# Fitting a nanobody around a helical glutamate on a phage protein

A glutamate projecting from a helix is the landmark of this site on the target, a phage protein. All three binding loops (CDRs) of the starting nanobody reach it, and a tyrosine one turn away offers a broad surface for packing.

Target sequence: MIELELKVEGKKKTFKQQDVSARAMRECIKFYEKAEKEELSDLDAIDAMIAIVADIFQDPAVTFDSILDGLSGNELVPVLQNVFEQMNDLGSDEKKQPSKKKK

Starting nanobody: QVQLVESGGGLVQAGGSLRLSCAASGFTRSINALNWFRRAPGKEREFVAAIVVLGGSTFYTDSVQGRFTISRDHAKNTVSLQMNSLRPEDTAVYYCAARELRIGGTKYYWGQGTRVTVSA

Predicted starting complex, target first:
């Protein structure tokens, strides 16, 4: 289960997501592969992380814009990193994939 | 605090095999990949192999592709490098590294290294 707290319409709300969709997981994997290849600028990494977090939560209240609006400037990076840390914790439920050839 | 300890280095003849291991402790959820690097005498440290924690994708430098295999034992919290068909040019100190996801720059945690010598 993955959790995210945002300020929505002046109120703090905690969003919980039990299962991560195959689409969101695929985007996480692609993101980590790009990071390992050093193919992301800092801004591109932040924007990609926001987009992935919005895809993880299947709640229409969690969007790219609502994530940006629901966090203070000092909260953005730590909150994004925390969600990705929770994704890494899913290793107990995730099978290893076979090796991929480099393109 | 992340700590990495390599083992398994030694002297081996060309064509032989070695398996390196790296024991990780203090491993945080922010670690997104585990890597092997090597430094040959008089040269800069170079990338050898990586395994991405989420999904398990692997990457290799061209000179070791097909000969080296990186793997992770989740239960023992170790990463290994199986090195087959070794060549004298594989002689180096091999370092285990953990890559942390950080905005504003890549951060690596490094082991002390283990020496591999491949004799003709």
């Amino acid at each position: 289960m993955i959790e995210l707290e945002l300020k929505v319409e002046g109120k703090k709300k905690t969003f919980k997501q039990q299962d991560v969709s195959a689409r969101a997981m695929r985007e996480c994997i692609k993101f980590y592969e790009k990071a390992e290849k050093e193919e992301l600028s800092d801004l591109d990494a932040i924007d990609a992380m926001i987009a992935i977090v919005a895809d993880i939560f299947q709640d229409p209240a969690v969007t790219f814009d609502s994530i940006l609006d629901g966090l203070s400037g000092n909260e953005l990076v730590p909150v994004l990193q925390n969600v990705f840390e929770q994704m890494n914790d899913l290793g107990s439920d995730e099978k290893k994939q076979p090796s991929k050839k480099k393109k | 605090q992340v700590q990495l300890v390599e083992s398994g280095g030694g002297l081996v003849q060309a064509g032989g095999s070695l398996r390196l291991s790296c024991a990780a402790s203090g491993f945080t959820r922010s670690i997104n990949a585990l890597n092997w690097f090597r430094r040959a005498p008089g040269k800069e440290r170079e990338f050898v192999a990586a395994i991405v924690v989420l999904g398990g994708s692997t990457f290799y430098t061209d000179s070791v592709q097909g000969r080296f295999t990186i793997s992770r034992d989740h239960a023992k919290n170790t990463v290994s490098l199986q090195m087959n068909s070794l060549r004298p040019e594989d002689t180096a100190v091999y370092y285990c590294a953990a890559r942390e996801l950080r905005i504003g720059g890549t951060k690596y945690y490094w082991g002390q290294g283990t020496r591999v010598t491949v004799s003709a």

These target residues are Glu36 and Tyr32; numbering is sequential along each chain, not an antibody scheme. All structures here are models, and all effects on binding are predicted from them rather than measured. Each variant is made from, and compared with, the best design so far.

## CDR1 and the edges of the site

The first variant combines R29D and S30H in CDR1, and predicted affinity is essentially unchanged. Binder Arg29 forms a salt bridge with target Asp89, whereas the new aspartate puts a negative charge near target Glu85 and Asp89. The histidine gives up most of the serine's packing against target Glu85. New contacts elsewhere, including binder Val53 against target Tyr32, may compensate. The starting design stays.

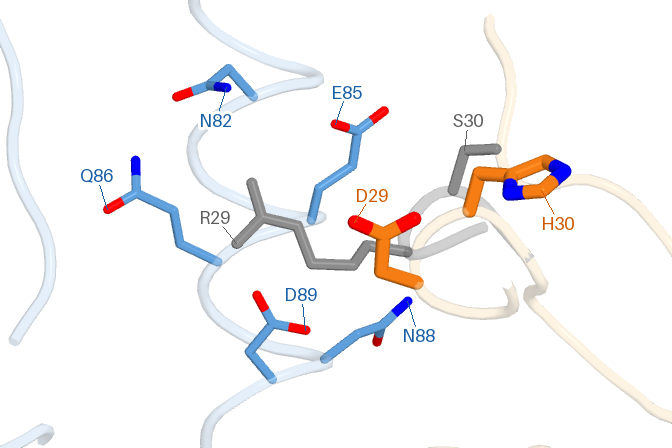
R29D and S30H near target Glu85, Asn88 and Asp89, with old side chains gray, new ones orange and target residues blue. The close-ups each come from a single predicted structure, whose polar contacts are dashed; only those that persist from model to model count as bonds in the text.

I103F, in CDR3, is predicted to be deleterious and is dropped. The isoleucine rests on a hydrophobic patch of target Ile46, Met49 and Val77. A rigid ring may fit there less well, but this variant cannot be placed reliably enough to tell.

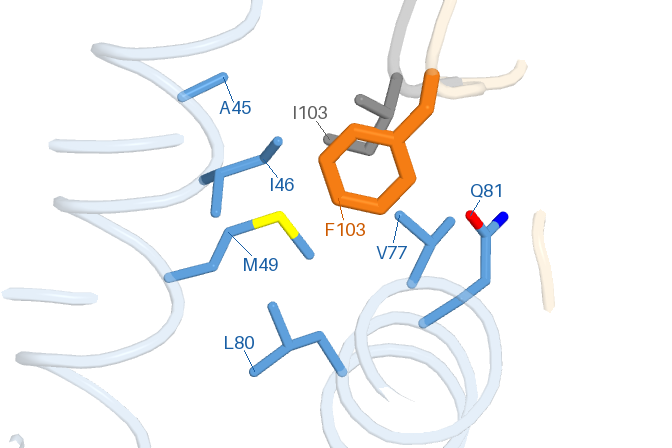
I103F beside target Ile46, Met49 and Val77.

With A33K in CDR1 and S57Y in CDR2, the modelled interaction gets weaker. Binder Ala33 grazes target Glu36, while binder Ser57 hydrogen-bonds to target Glu33. Larger side chains could crowd the helix, though the binding mode is uncertain and neither replacement can be blamed alone. Neither is kept.

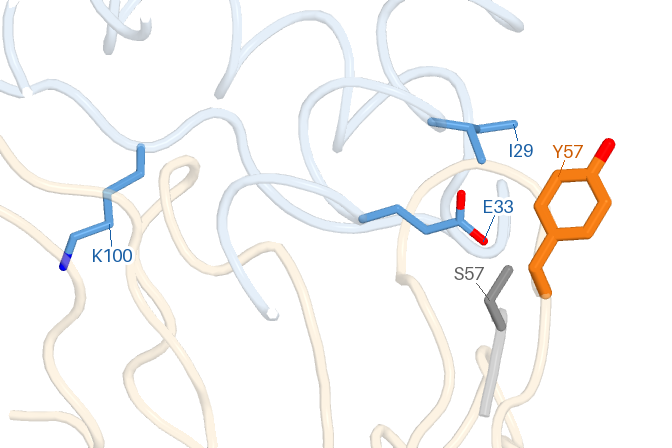
S57Y with target Ile29 and Glu33.

R29T increases predicted affinity and gives a new best design so far. The arginine's salt bridge to target Asp89 disappears, and threonine only brushes target Glu85 and Asn88. However, the nanobody shifts: its Asn32 now hydrogen-bonds to target Glu36 and the Tyr32 backbone, and its Ala33 packs against Glu36. Releasing a peripheral contact may let CDR1 settle better on the central helix.

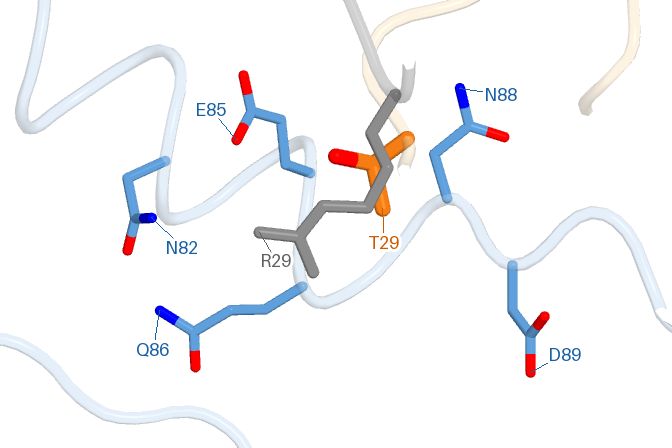
R29T near target Glu85, Asn88 and Asp89.

## The helix carrying target Tyr32 and Glu36

N35F, in CDR1, is predicted to destabilize the complex greatly and is discarded. Binder Asn35 has only marginal contact with target Glu36 at this stage, but light contact need not mean spare room. No dependable pose emerges; a bulky ring beside the carboxylate is a plausible problem.

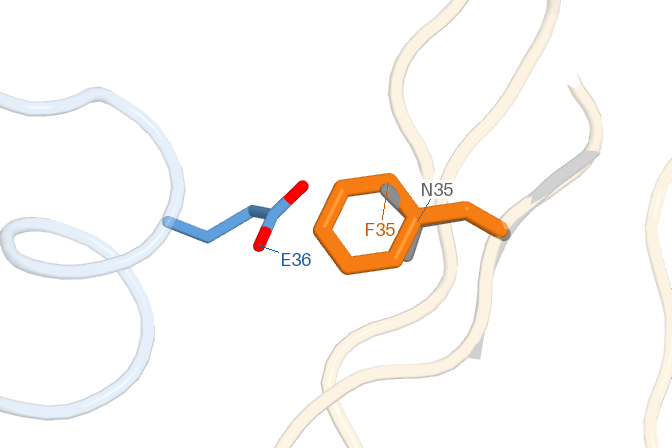
N35F, overlaid on the earlier design's pose, beside target Glu36.

Predicted affinity decreases with L101I in CDR3, so leucine stays. It packs against both Tyr32 and Phe84 of the target, while isoleucine keeps only Tyr32. The two side chains are equal in size, which suggests that branching closer to the backbone leaves isoleucine unable to span these rings.

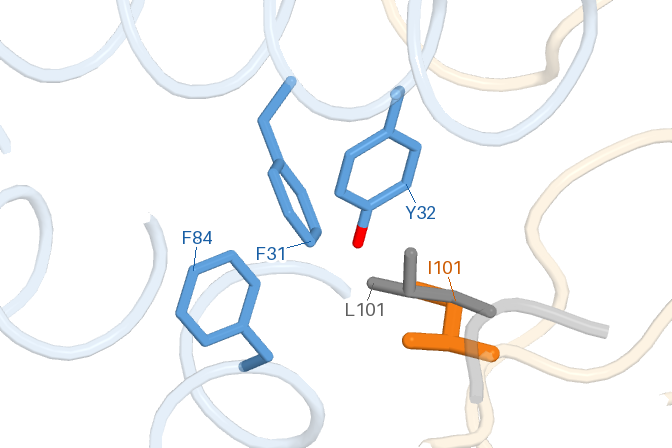
L101I among target Phe31, Tyr32 and Phe84.

The CDR1 pair S30Y and N32H makes the modelled interaction much weaker and is not retained. Binder Ser30 lies against target Glu85, and binder Asn32 supplies the hydrogen bonds gained with R29T. Rings at either position might disturb that seating, but the new contacts are unresolved.

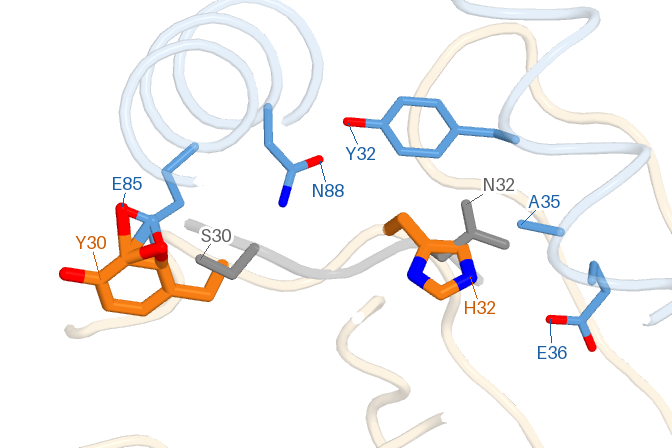
S30Y and N32H with target Tyr32, Glu36, Glu85 and Asn88.

F27V in CDR1 together with F59Y in CDR2 is predicted to be strongly deleterious, and both phenylalanines stay. Binder Phe27 has no consistent target contact, while binder Phe59 leans on target Glu36 and Lys37. Valine might remove internal support for CDR1, or the added hydroxyl might fit poorly. Without a trustworthy pose, both remain guesses.

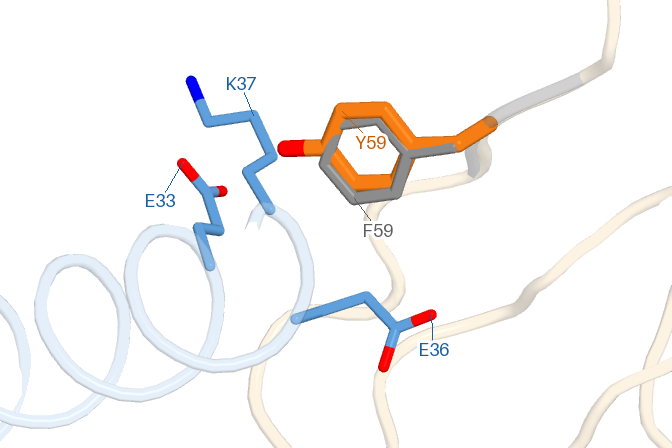
F59Y, overlaid on the earlier design's pose, with target Glu33, Glu36 and Lys37.

Combining N35R in CDR1 with R99Y in CDR3 sharply decreases predicted affinity, and the pair is rejected. Binder Arg99 forms salt bridges with target Glu36 and Glu38, which tyrosine cannot do. An arginine in place of nearby binder Asn35 apparently fails to substitute, although the model does not settle on an arrangement.

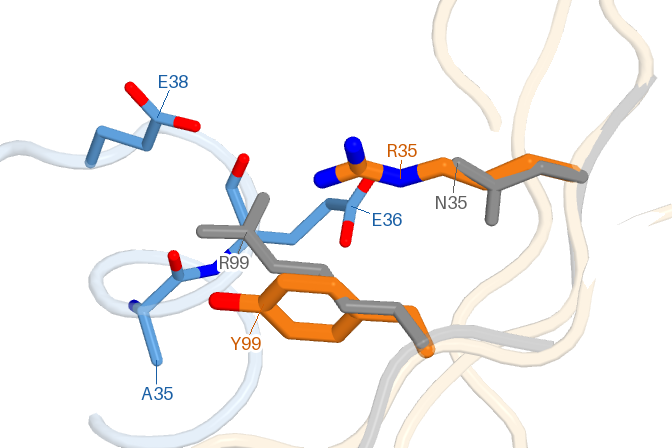
N35R and R99Y, overlaid on the earlier design's pose, near target Ala35, Glu36 and Glu38.

When T28N in CDR1 accompanies L54W in CDR2, the modelled interaction gets far weaker, so neither carries forward. Binder Thr28 makes no lasting target contact, but binder Leu54 nestles among target Met25, Cys28, Ile29 and Tyr32. Tryptophan may be too large there, though its placement is unreliable and its effect is not isolated.

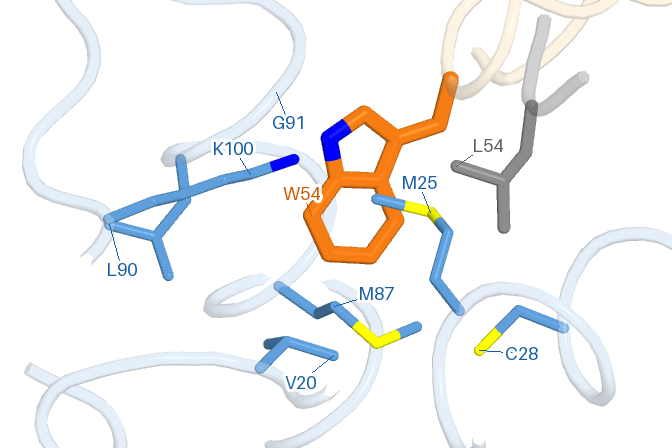
L54W near target Met25, Cys28 and Met87.

N32L, in CDR1, is predicted to stabilize the complex and joins R29T in the best design so far. The asparagine's hydrogen bonds give way to leucine packing against target Tyr32, Ala35 and Glu36. A ring, a methyl group and the carbon stem of a glutamate make a fairly nonpolar surface, and covering it probably pays more than hydrogen bonds that compete with water.

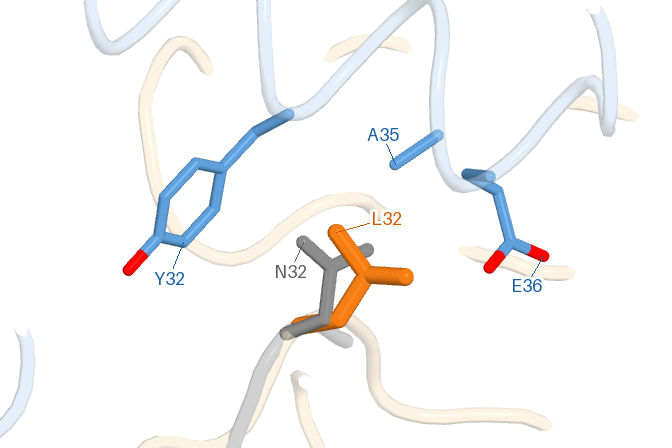
N32L beside target Tyr32, Ala35 and Glu36.

G55I in CDR2 plus G104K in CDR3 brings a large decrease in predicted affinity, and the glycines remain. They lightly touch target Ile29 and Asp42, respectively. Those look like natural partners for isoleucine and lysine, yet no convincing pose results. One or both loops may need glycine's small size or backbone freedom.

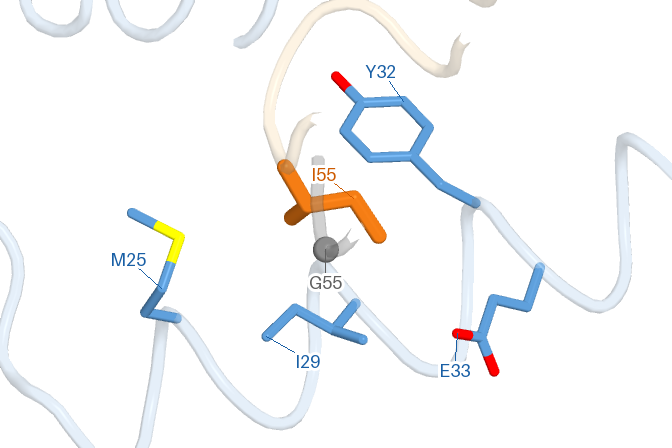
G55I with target Met25, Ile29, Tyr32 and Glu33.

A33S in CDR1 and R99K in CDR3 are jointly predicted to be beneficial, and both enter the best design so far. Serine turns the alanine's faint contact with target Glu36 into a hydrogen bond. Lysine keeps the salt bridges to target Glu36 and Glu38, though here it lacks the arginine's packing and backbone hydrogen bond to Glu36. A small donor beside the carboxylate is an attractive explanation, but the credit belongs to the pair.

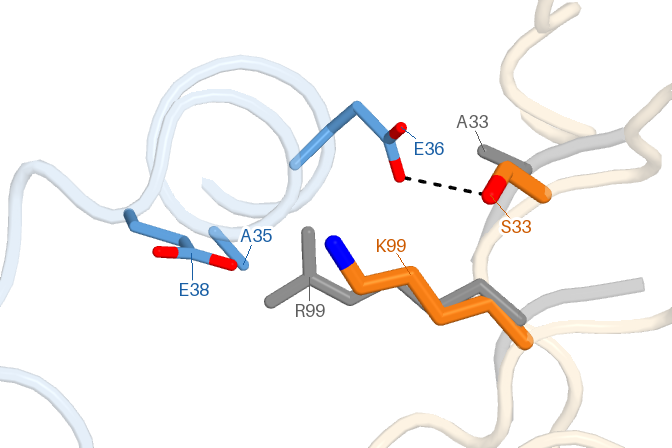
A33S and R99K near target Ala35, Glu36 and Glu38.

## CDR2 packing and the surfaces flanking the helix

V52I, in CDR2, is predicted to be neutral, so valine stays. Isoleucine retains the packing against target Tyr32 and Glu36 and also reaches Glu33. As the pose shifts, binder Thr106 gains a hydrogen bond to target Glu38, while binder Ser30 loses its hydrogen bond to target Tyr32 and its packing against Phe84. Gains and losses seem to cancel.

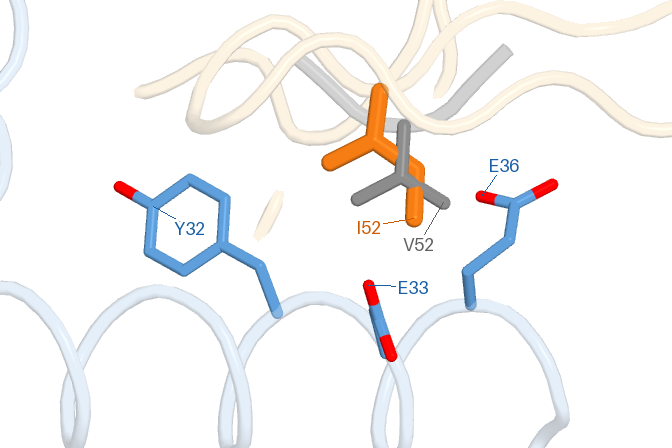
V52I beside target Tyr32, Glu33 and Glu36.

Tried on this newer background, I103F again weakens the modelled interaction and is dropped. Phenylalanine touches the same target residues as isoleucine: Asp42, Ala45, Ile46, Met49 and Val77. Binder Ser30 loses its hold on target Tyr32 and Phe84, but that also happens with the neutral V52I, so the contacts alone do not explain the result.

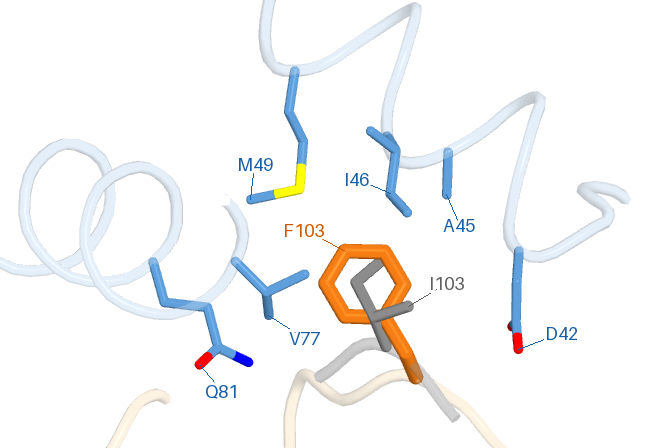
I103F with target Asp42, Ala45, Ile46, Met49 and Val77.

F59S in CDR2 with R102V in CDR3 is predicted to destabilize the complex severely, and neither is adopted. Serine loses the ring's packing against target Glu36 and Lys37, and valine loses the arginine's glancing contact with target Gln81. Binder Ser30 also sheds contacts, and gains around target Glu36 and Glu38 do not make up the difference. The missing ring is the likelier cause, though it is not tested alone.

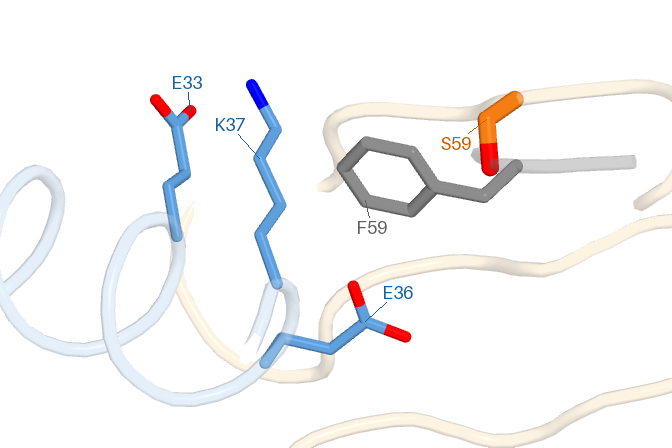
F59S beside target Glu33, Glu36 and Lys37.

With T29D in CDR1 and R102G in CDR3, the modelled interaction gets stronger, and both are kept. Before and after, these positions only skim target Glu85 and Gln81, respectively. Binder Thr106 gains a hydrogen bond to target Glu38, while binder Ser30 loses its bond to target Tyr32 and binder Ile103 leaves target Met49. Glycine might let CDR3 relax, but the contacts offer no clear explanation.

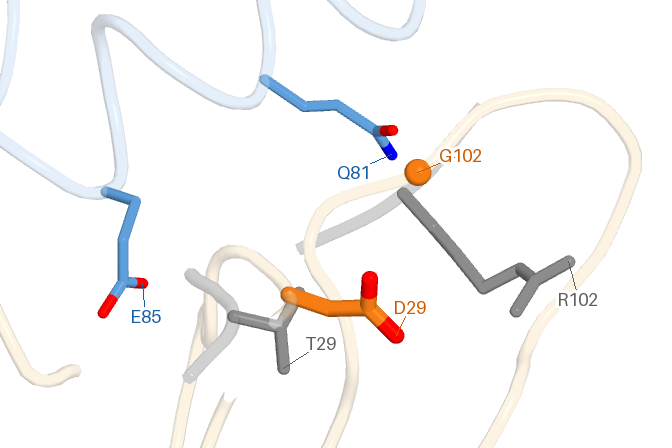
T29D and R102G near target Gln81 and Glu85.

## The whole interface

That variant is the best overall. It differs from the start by R29D, N32L, A33S, R99K and R102G, with a large increase in predicted affinity and a confidently modelled interface.

Final nanobody: QVQLVESGGGLVQAGGSLRLSCAASGFTDSILSLNWFRRAPGKEREFVAAIVVLGGSTFYTDSVQGRFTISRDHAKNTVSLQMNSLRPEDTAVYYCAAKELGIGGTKYYWGQGTRVTVSA

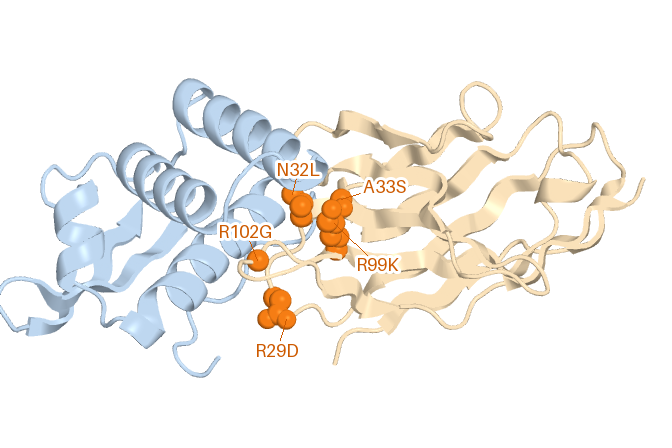
The final complex, with the target pale blue, the binder pale orange and side chains that differ from the start as orange spheres.

The predictions favor a binder that meets target Glu36 with both polar and nonpolar partners. Binder Ser33 offers a small hydrogen-bond donor, Lys99 a positive charge that also reaches target Glu38, and Leu32 and Phe59 hydrophobic cover. Along the same stretch, binder Ser57 and Thr106 hydrogen-bond to target Glu33 and Glu38, respectively.

On the nonpolar surfaces, they favor aliphatic side chains of particular shapes. Binder Leu32, Val52, Val53 and Leu54 surround target Tyr32. Leucine is preferred to isoleucine at binder position 101, where it reaches target Phe84, and isoleucine to phenylalanine at 103, against target Ile46 and Val77. The peripheral arginines at binder positions 29 and 102 appear dispensable.

The predictions argue most directly against phenylalanine at binder positions 35 and 103. With less certainty, since the replacements come in pairs, they also discourage removing the charge at 99, altering Phe59, or adding bulk at 54, 57 and the glycines at 55 and 104.